User: The target is a DUF5069 domain-containing protein: MSTATTFPRSPKDEIDGIPYFPRMVDKIRKFAAGELHEDYHKNLGKALDLWTCQLLKIEYSELVDFVQGGATDEEALAWSFEKGGKPEATVKEWWCSYARNRGFRDDLSEKLELRKAEAGMADRHDICSFFDFMDAEEGR
The starting design is a 67-residue minibinder: QFFIDEFMSEEEIDRAIEMALRMLRMMDDDDDDDAGGSSPGRRERRRRFRRELIALLRRLLRRRRRQ

This is the structural model for those sequences.
Amino acid sequence: MSTATTFPRSPKDEIDGIPYFPRMVDKIRKFAAGELHEDYHKNLGKALDLWTCQLLKIEYSELVDFVQGGATDEEALAWSFEKGGKPEATVKEWWCSYARNRGFRDDLSEKLELRKAEAGMADRHDICSFFDFMDAEEGR
Amino acid sequence: QFFIDEFMSEEEIDRAIEMALRMLRMMDDDDDDDAGGSSPGRRERRRRFRRELIALLRRLLRRRRRQ
């Protein structure tokens, strides 16, 4: 019996003002249930997953183990704060700005433009970040 | 599908060739493990886009020889 797969939730979704963390946890849940679209499997724990774990000073594999026990987003974040310490407010603000703006005037800007061109979106000047691009290519 | 203006200057043709070659090099170097992350359906889109770039290059090179 096959299980339908879906895209992860938007990287712009926040918890405690922290974007992306809900998407990371959603991917963990969907992968464990066989519901995560196969194109997302290779990069689990990399890129924004890794950078989010760096903010929280946690290991991705330990978060996976905790979430697979049935944790809510709130419980997963609370566990993260317990494990790695609550980020200092200014560090959190810098990280959130970094994440929201990834691909805009940074070392990934050329790659963003290539990805847009591959997807037929070269004319989408409203797509300025990888968060924007992820929403666009996922139908949001 | 790329369009080539019949009256492109030699310089415009050369710039288009360089741009297409740059994109092909970037696609070859773009590791799925990098900061760009996963893109659903990218393998097929990338294959199609590569084919279009190669076709564009062939047309541009034919134009270059005629000028």
């Amino acid at each position: 019996m096959s299980t339908a797969t879906t895209f992860p939730r938007s990287p712009k979704d926040e918890i405690d003002g922290i974007p992306y963390f809900p998407r990371m946890v959603d991917k963990i849940r969907k992968f464990a249930a066989g519901e995560l679209h196969e194109d997302y499997h290779k990069n689990l724990g990399k890129a924004l997953d890794l950078w989010t774990c760096q903010l929280l000073k946690i290991e991705y594999s330990e978060l996976v183990d905790f979430v697979q026990g049935g944790a809510t987003d709130e419980e997963a974040l609370a566990w993260s704060f317990e494990k790695g310490g609550k980020p200092e407010a200014t560090v959190k603000e810098w990280w959130c700005s970094y994440a929201r703006n990834r691909g805009f005037r940074d070392d990934l800007s050329e790659k963003l433009e290539l990805r847009k061109a591959e997807a037929g979106m070269a004319d989408r000047h409203d797509i300025c970040s990888f968060f924007d691009f992820m929403d666009a290519e996922e139908g949001r | 599908q790329f369009f080539i203006d019949e009256f492109m200057s030699e310089e415009e043709i050369d710039r288009a060739i360089e741009m297409a070659l740059r994109m092909l090099r970037m696609m070859d170097d773009d590791d799925d493990d990098d900061a760009g992350g996963s893109s659903p359906g990218r393998r097929e889109r990338r294959r199609r886009f590569r084919r279009e770039l190669i076709a564009l290059l062939r047309r541009l090179l034919r134009r270059r020889r005629r000028q």
Where do they meet?

Reply: The binder's two helices lie against a target helix bearing Glu110, Lys111, Leu114, Arg115 and Glu118. Their connecting loop, rich in aspartate, also reaches target Phe7, Tyr40, Lys42 and Glu137. All structures and binding effects here come from computational prediction, not measurement. Each trial is compared with the template, the best design so far.

User: What about arginine in place of binder Asp30, leucine in place of Gly37 and arginine in place of Phe49?

Reply: Asp30 forms salt bridges with target Lys111 and Arg115, Gly37 grazes Arg115, and Phe49 rests on target Ala117 and Glu118. The swaps are predicted to destabilize the complex greatly. No reliable pose emerges, though arginine at 30 would plausibly repel the aspartate's former partners.

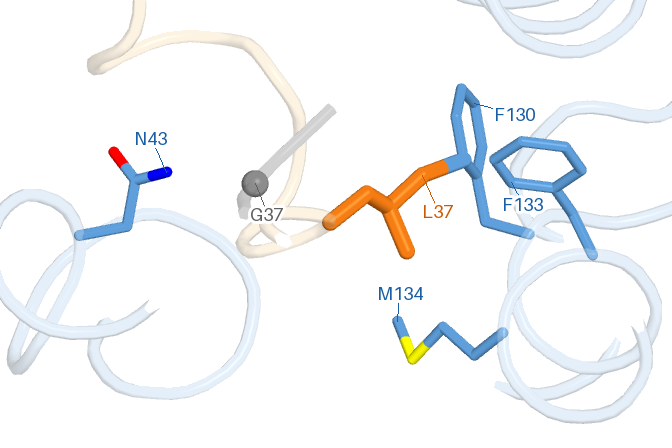
Leucine in place of Gly37 near target Asn43, Phe130 and Met134, with the old residue gray, the new orange and the target's blue. Dashes in these pictures mark polar contacts in a single prediction; the description keeps to bonds found in a majority of the models.

User: And asparagine in place of binder Asp30, glutamate in place of Asp34 and serine in place of Phe49?

Reply: Both aspartates pair with target Arg115, and Phe49 covers target Ala117 and Glu118. Computed binding goes down sharply, and the binder cannot be placed with confidence. Losing a charge and an aromatic surface may both matter.

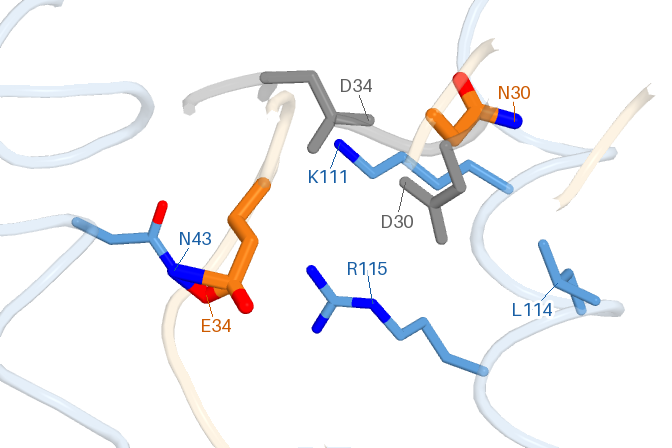
Glutamate at binder 34 and asparagine at 30, near target Lys111, Leu114 and Arg115.

User: What about arginine in place of binder Met26, with glutamine in place of both Asp30 and Asp34?

Reply: Met26 lies against target Glu110 and Leu114, while the aspartates share target Arg115. This is computed to be highly unfavorable. The geometry is uncertain, but removing two acids and adding a base probably suits this positive patch poorly.

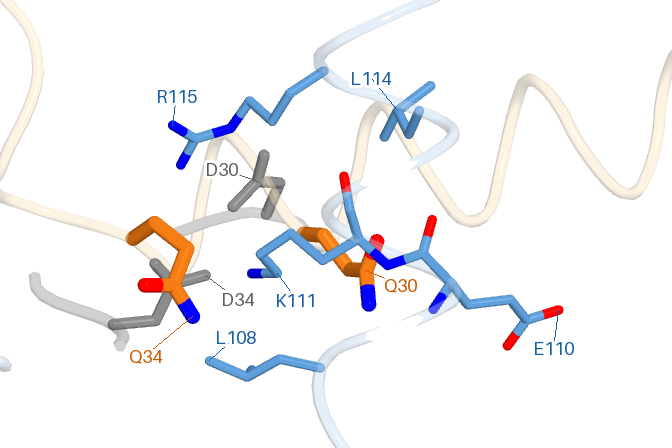
Glutamines at binder 30 and 34, overlaid on the earlier pose near target Lys111 and Arg115.

User: And valine in place of binder Met26, threonine in place of Asp30 and serine in place of Gly36?

Reply: Met26 and Asp30 contact the target helix around Leu114, whereas Gly36 has no consistent partner. The variant comes out behind in the prediction. There is no dependable pose to explain why, although the charge at 30 is again missing.

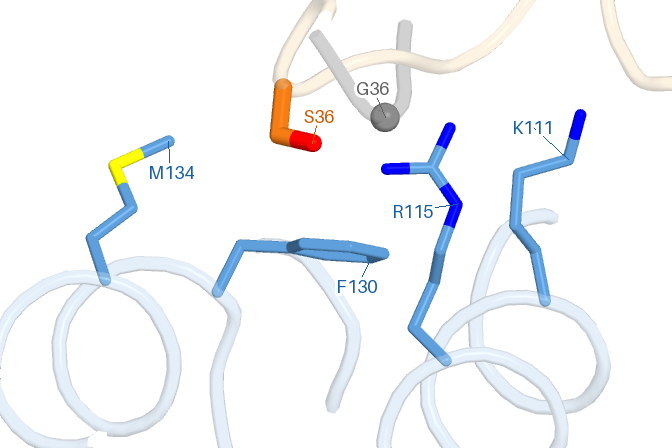
Serine in place of Gly36, overlaid on the earlier pose near target Arg115, Phe130 and Met134.

User: What about valine in place of binder Met26 with serine in place of Asp34?

Reply: Met26 touches target Glu110 and Leu114, and Asp34 pairs with target Arg115. These swaps are predicted to boost binding, and both enter the template. Val26 keeps the methionine's partners and adds target Lys111, while Ser34 makes only glancing contacts. Binder Asp29 gains a backbone hydrogen bond with Lys111. The acid at 34 appears dispensable, and the previous loss more likely involves Thr30 or Ser36 than valine.

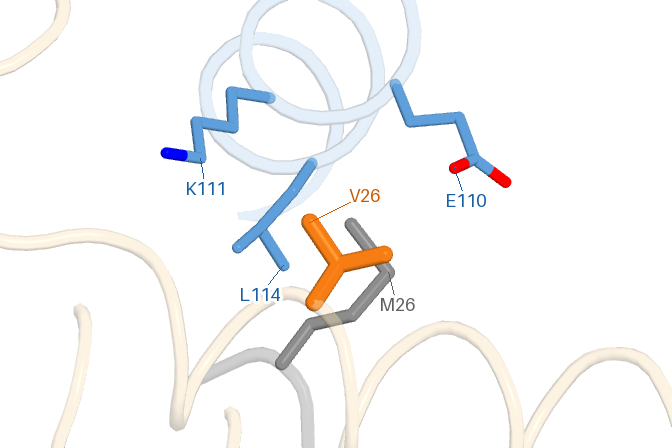
Valine in place of Met26, beside target Glu110, Lys111 and Leu114.

User: Next, asparagine in place of binder Gly36, threonine in place of Gly37 and alanine in place of Ser39?

Reply: Gly36 skims target Ala47, Leu48 and Met134, while Gly37 and Ser39 hydrogen-bond with target Arg115 and Glu137, respectively. Computed binding is essentially unchanged, so the template stays. Asn36 bonds to the target backbone, and Thr37 bonds to Arg115 and meets target Phe130, Phe133 and Met134. Ala39 loses the hydrogen bond, which, with lost packing elsewhere, may cancel the gains.

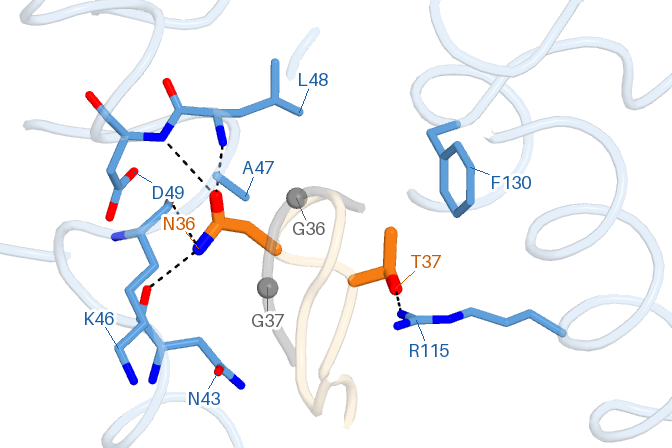
Asparagine at binder 36 and threonine at 37, near target Asn43, Leu48, Arg115 and Phe130.

User: What about phenylalanine in place of binder Met19, with asparagine in place of both Gly36 and Ser38?

Reply: Met19 and Gly36 contact little, while Ser38 touches target Tyr40 and hydrogen-bonds to target Asp39 and Asn43. The combination is predicted to stabilize the complex and becomes the template. Phe19 brushes target Glu113, Asn36 meets target Phe130, and Asn38 keeps only Tyr40. Binder Arg22 and Arg42 gain salt bridges to target Glu113 and Glu118, so the benefit may be partly indirect.

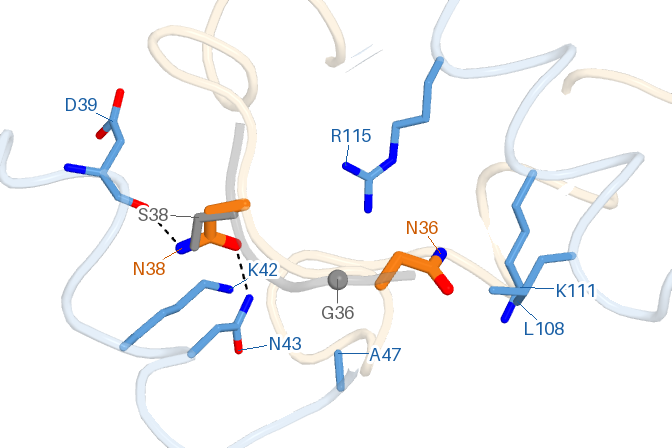
Asparagines at binder 36 and 38, near target Asp39, Asn43 and Arg115.

User: And proline in place of binder Asp32, glutamate in place of Asp33 and valine in place of Ala35?

Reply: Asp32 grazes target Lys42 and Asn43, Asp33 pairs with Lys42, and Ala35 skims target Ala47 and Trp51. This set is predicted to diminish binding. Val35 reaches target Leu108 and Phe130, but Glu33 touches Lys42 without a salt bridge, and Pro32 only brushes Asn43. The lost pairing or a stiffer loop may outweigh the added packing.

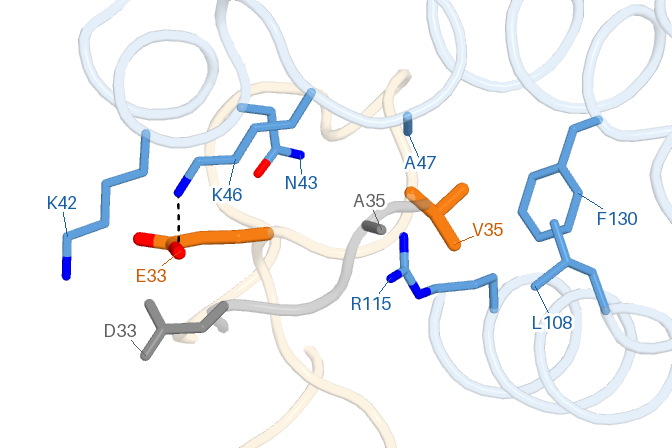
Valine at binder 35 and glutamate at 33, near target Lys42, Leu108 and Phe130.

User: What about tyrosine in place of binder Phe19, glutamate in place of Asn36 and glycine in place of Asn38?

Reply: Phe19 lightly touches target Glu113, and the asparagines rest on target Phe130 and Tyr40. The variant comes out ahead in the prediction, and all three swaps carry forward. Glu36 forms a salt bridge with target Arg115 while lying against Phe130 and Met134. Binder Tyr19 and Gly38 make only faint contacts, so glutamate is the likeliest contributor, though it is not tested alone.

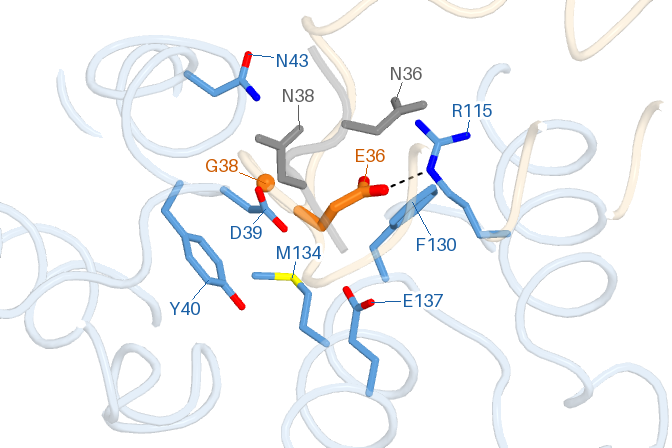
Glutamate at binder 36 and glycine at 38 near target Tyr40, Arg115 and Phe130, with the old binder overlaid on the new pose.

User: Then threonine in place of binder Asp30, histidine in place of Glu36 and glutamate in place of Arg46?

Reply: Both acids pair with target Arg115, Asp30 also with Lys111, and Arg46 with target Glu118. Computed binding goes down. His36 retains packing against target Phe130 and Met134, but all those salt bridges vanish, and Glu46 sits near the like-charged Glu118. Poorer charge matching is the probable cause.

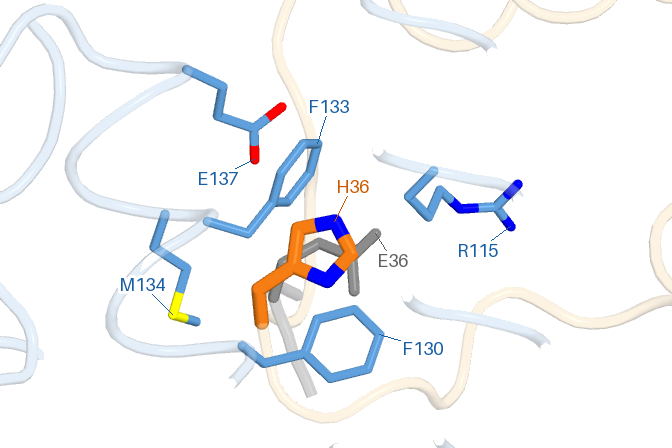
Histidine in place of Glu36, near target Arg115, Phe130 and Met134.

User: What about arginine in place of binder Val26, glutamine in place of Asp30 and tryptophan in place of Arg45?

Reply: Val26 and Asp30 both engage target Lys111, while Arg45 lies across target Glu118 and Ala119 and pairs with Glu137. The swaps are predicted to diminish binding severely. No trustworthy pose results; lost salt bridges and crowding are both possible reasons.

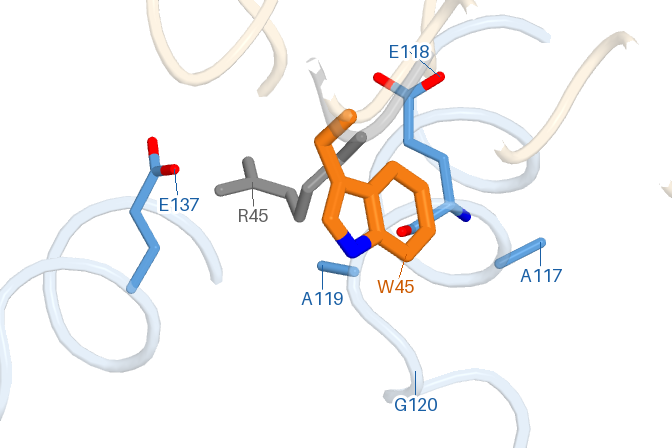
Tryptophan in place of Arg45, overlaid on the earlier pose near target Glu118, Ala119 and Glu137.

User: And lysine in place of binder Arg22, with isoleucine in place of both Met23 and Glu36?

Reply: Arg22 bridges target Glu110 and Glu113, Met23 covers target Glu113 and Leu114, and Glu36 pairs with target Arg115. This comes out far behind in the prediction. Lys22 keeps only Glu110, and Ile23 scarcely reaches Leu114. Ile36 nestles among target Leu48, Trp51, Leu108, Phe130 and Met134, but that hydrophobic contact apparently cannot offset the lost bridges and helix packing.

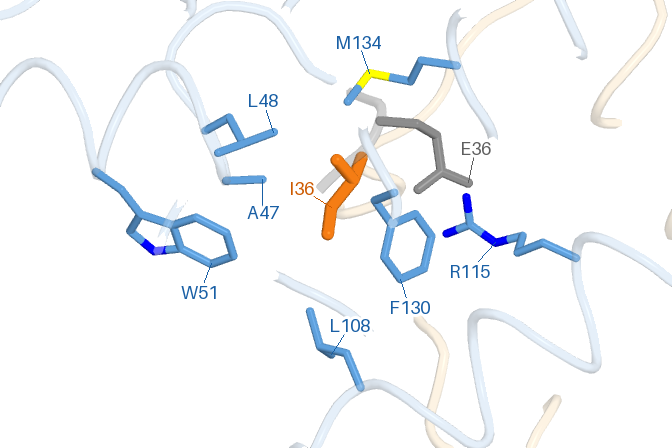
Isoleucine in place of Glu36, near target Leu48, Trp51, Arg115 and Phe130.

User: What about alanine in place of binder Met27, proline in place of Asp32 and glycine in place of Ser39?

Reply: Met27 rests on target Leu114, Asp32 now pairs with target Lys42, and Ser39 hydrogen-bonds to target Glu137. The set is computed to be strongly unfavorable. Ala27 and Gly39 keep only slight contact, Pro32 has no steady partner, and binder Asp30 loses its bridge to target Arg115. Several supports seem to weaken together.

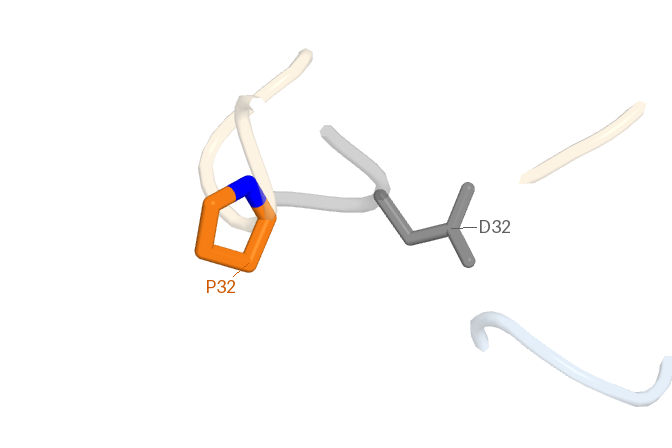
Proline in place of Asp32, with the old binder overlaid on the new pose.

User: And leucine in place of binder Val26 with glutamine in place of Pro40?

Reply: Val26 fits against target Glu110, Lys111 and Leu114, and Pro40 against target Phe7, Tyr40 and Glu137. Computed binding goes down steeply, leaving the pose unresolved. Glutamine may lose proline's fit against the aromatic rings, or branched leucine may sit poorly at 26.

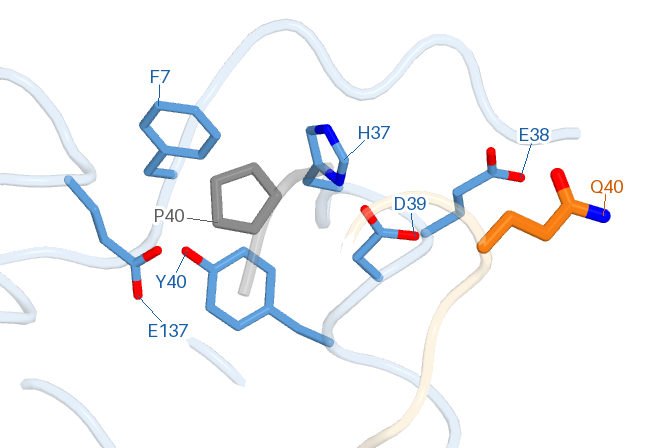
Glutamine in place of Pro40, overlaid on the earlier pose near target Phe7, Tyr40 and Glu137.

User: What about alanine in place of binder Met23, threonine in place of Asp30 and arginine in place of Ser39?

Reply: Their target partners are, in order, Glu113 and Leu114, Lys111 and Arg115, and Glu137. The swaps are predicted to destabilize the complex greatly. Without a credible pose the cause stays open, though the result fits the other losses of Asp30.

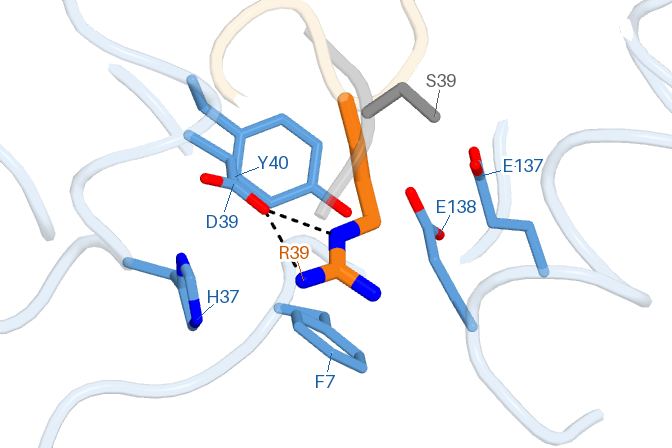
Arginine in place of Ser39, near target Phe7, Tyr40 and Glu137.

User: And glutamine in place of binder Arg22, leucine in place of Asp31 and serine in place of Ala35?

Reply: Arg22 pairs with target Glu110 and Glu113, Asp31 grazes target Lys111 and Arg115, and Ala35 touches target Leu48 and Phe130. This is computed to be unfavorable. Gln22 only hydrogen-bonds to Glu110, Leu31 finds no lasting partner, and Ser35 keeps just Phe130. Weaker charge pairing and packing probably contribute.

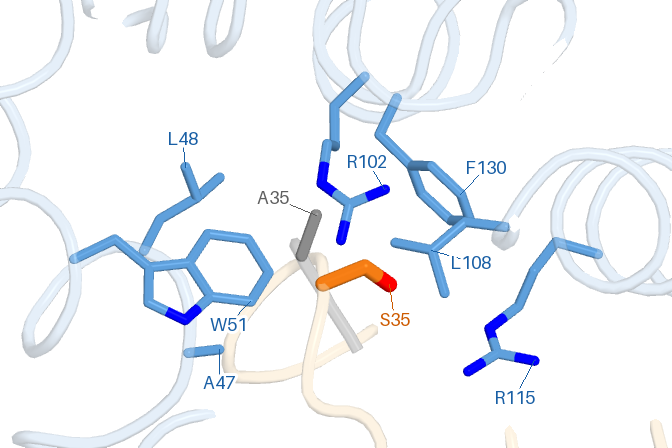
Serine in place of Ala35, near target Leu48, Trp51 and Phe130.

User: Which design is best overall, and what does this target want?

Reply: The template carrying Tyr19, Val26, Ser34, Glu36 and Gly38 comes out far ahead of the start in the prediction, with a confidently modelled interface. Its sequence is: QFFIDEFMSEEEIDRAIEYALRMLRVMDDDDDDSAEGGSPGRRERRRRFRRELIALLRRLLRRRRRQ

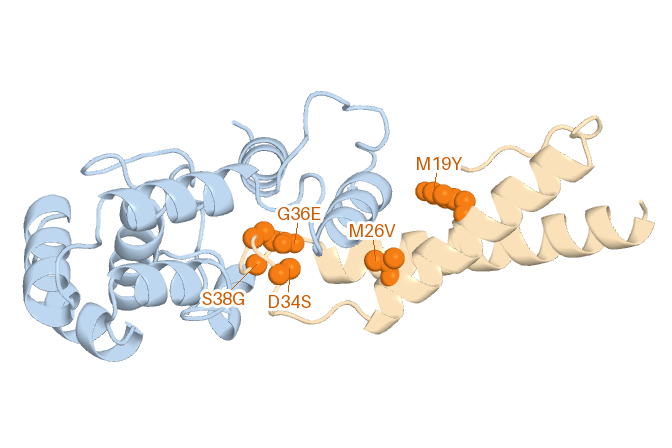
The final complex, with the target pale blue, the binder pale orange and side chains that differ from the start as orange spheres.

The predictions favor acids at binder 30 and 36, facing the target's Lys111 and Arg115 patch, and a loop acid near target Lys42. They favor arginines at binder 22, 45 and 46, opposite target Glu110 and Glu113, Glu137, and Glu118, respectively. Nonpolar binder Met23, Val26, Met27 and Phe49 surround target Leu114. In the loop, Ser39 offers a hydroxyl to target Glu137, and Pro40 fits against target Phe7 and Tyr40.

They disfavor removing those charges, trimming the side chains around Leu114, putting proline at 32, or trading salt bridges for hydrophobic contact. Because the swaps come in groups, each preference is an inference. The most consistent is to keep binder Asp30, since every variant lacking it falls behind in the prediction.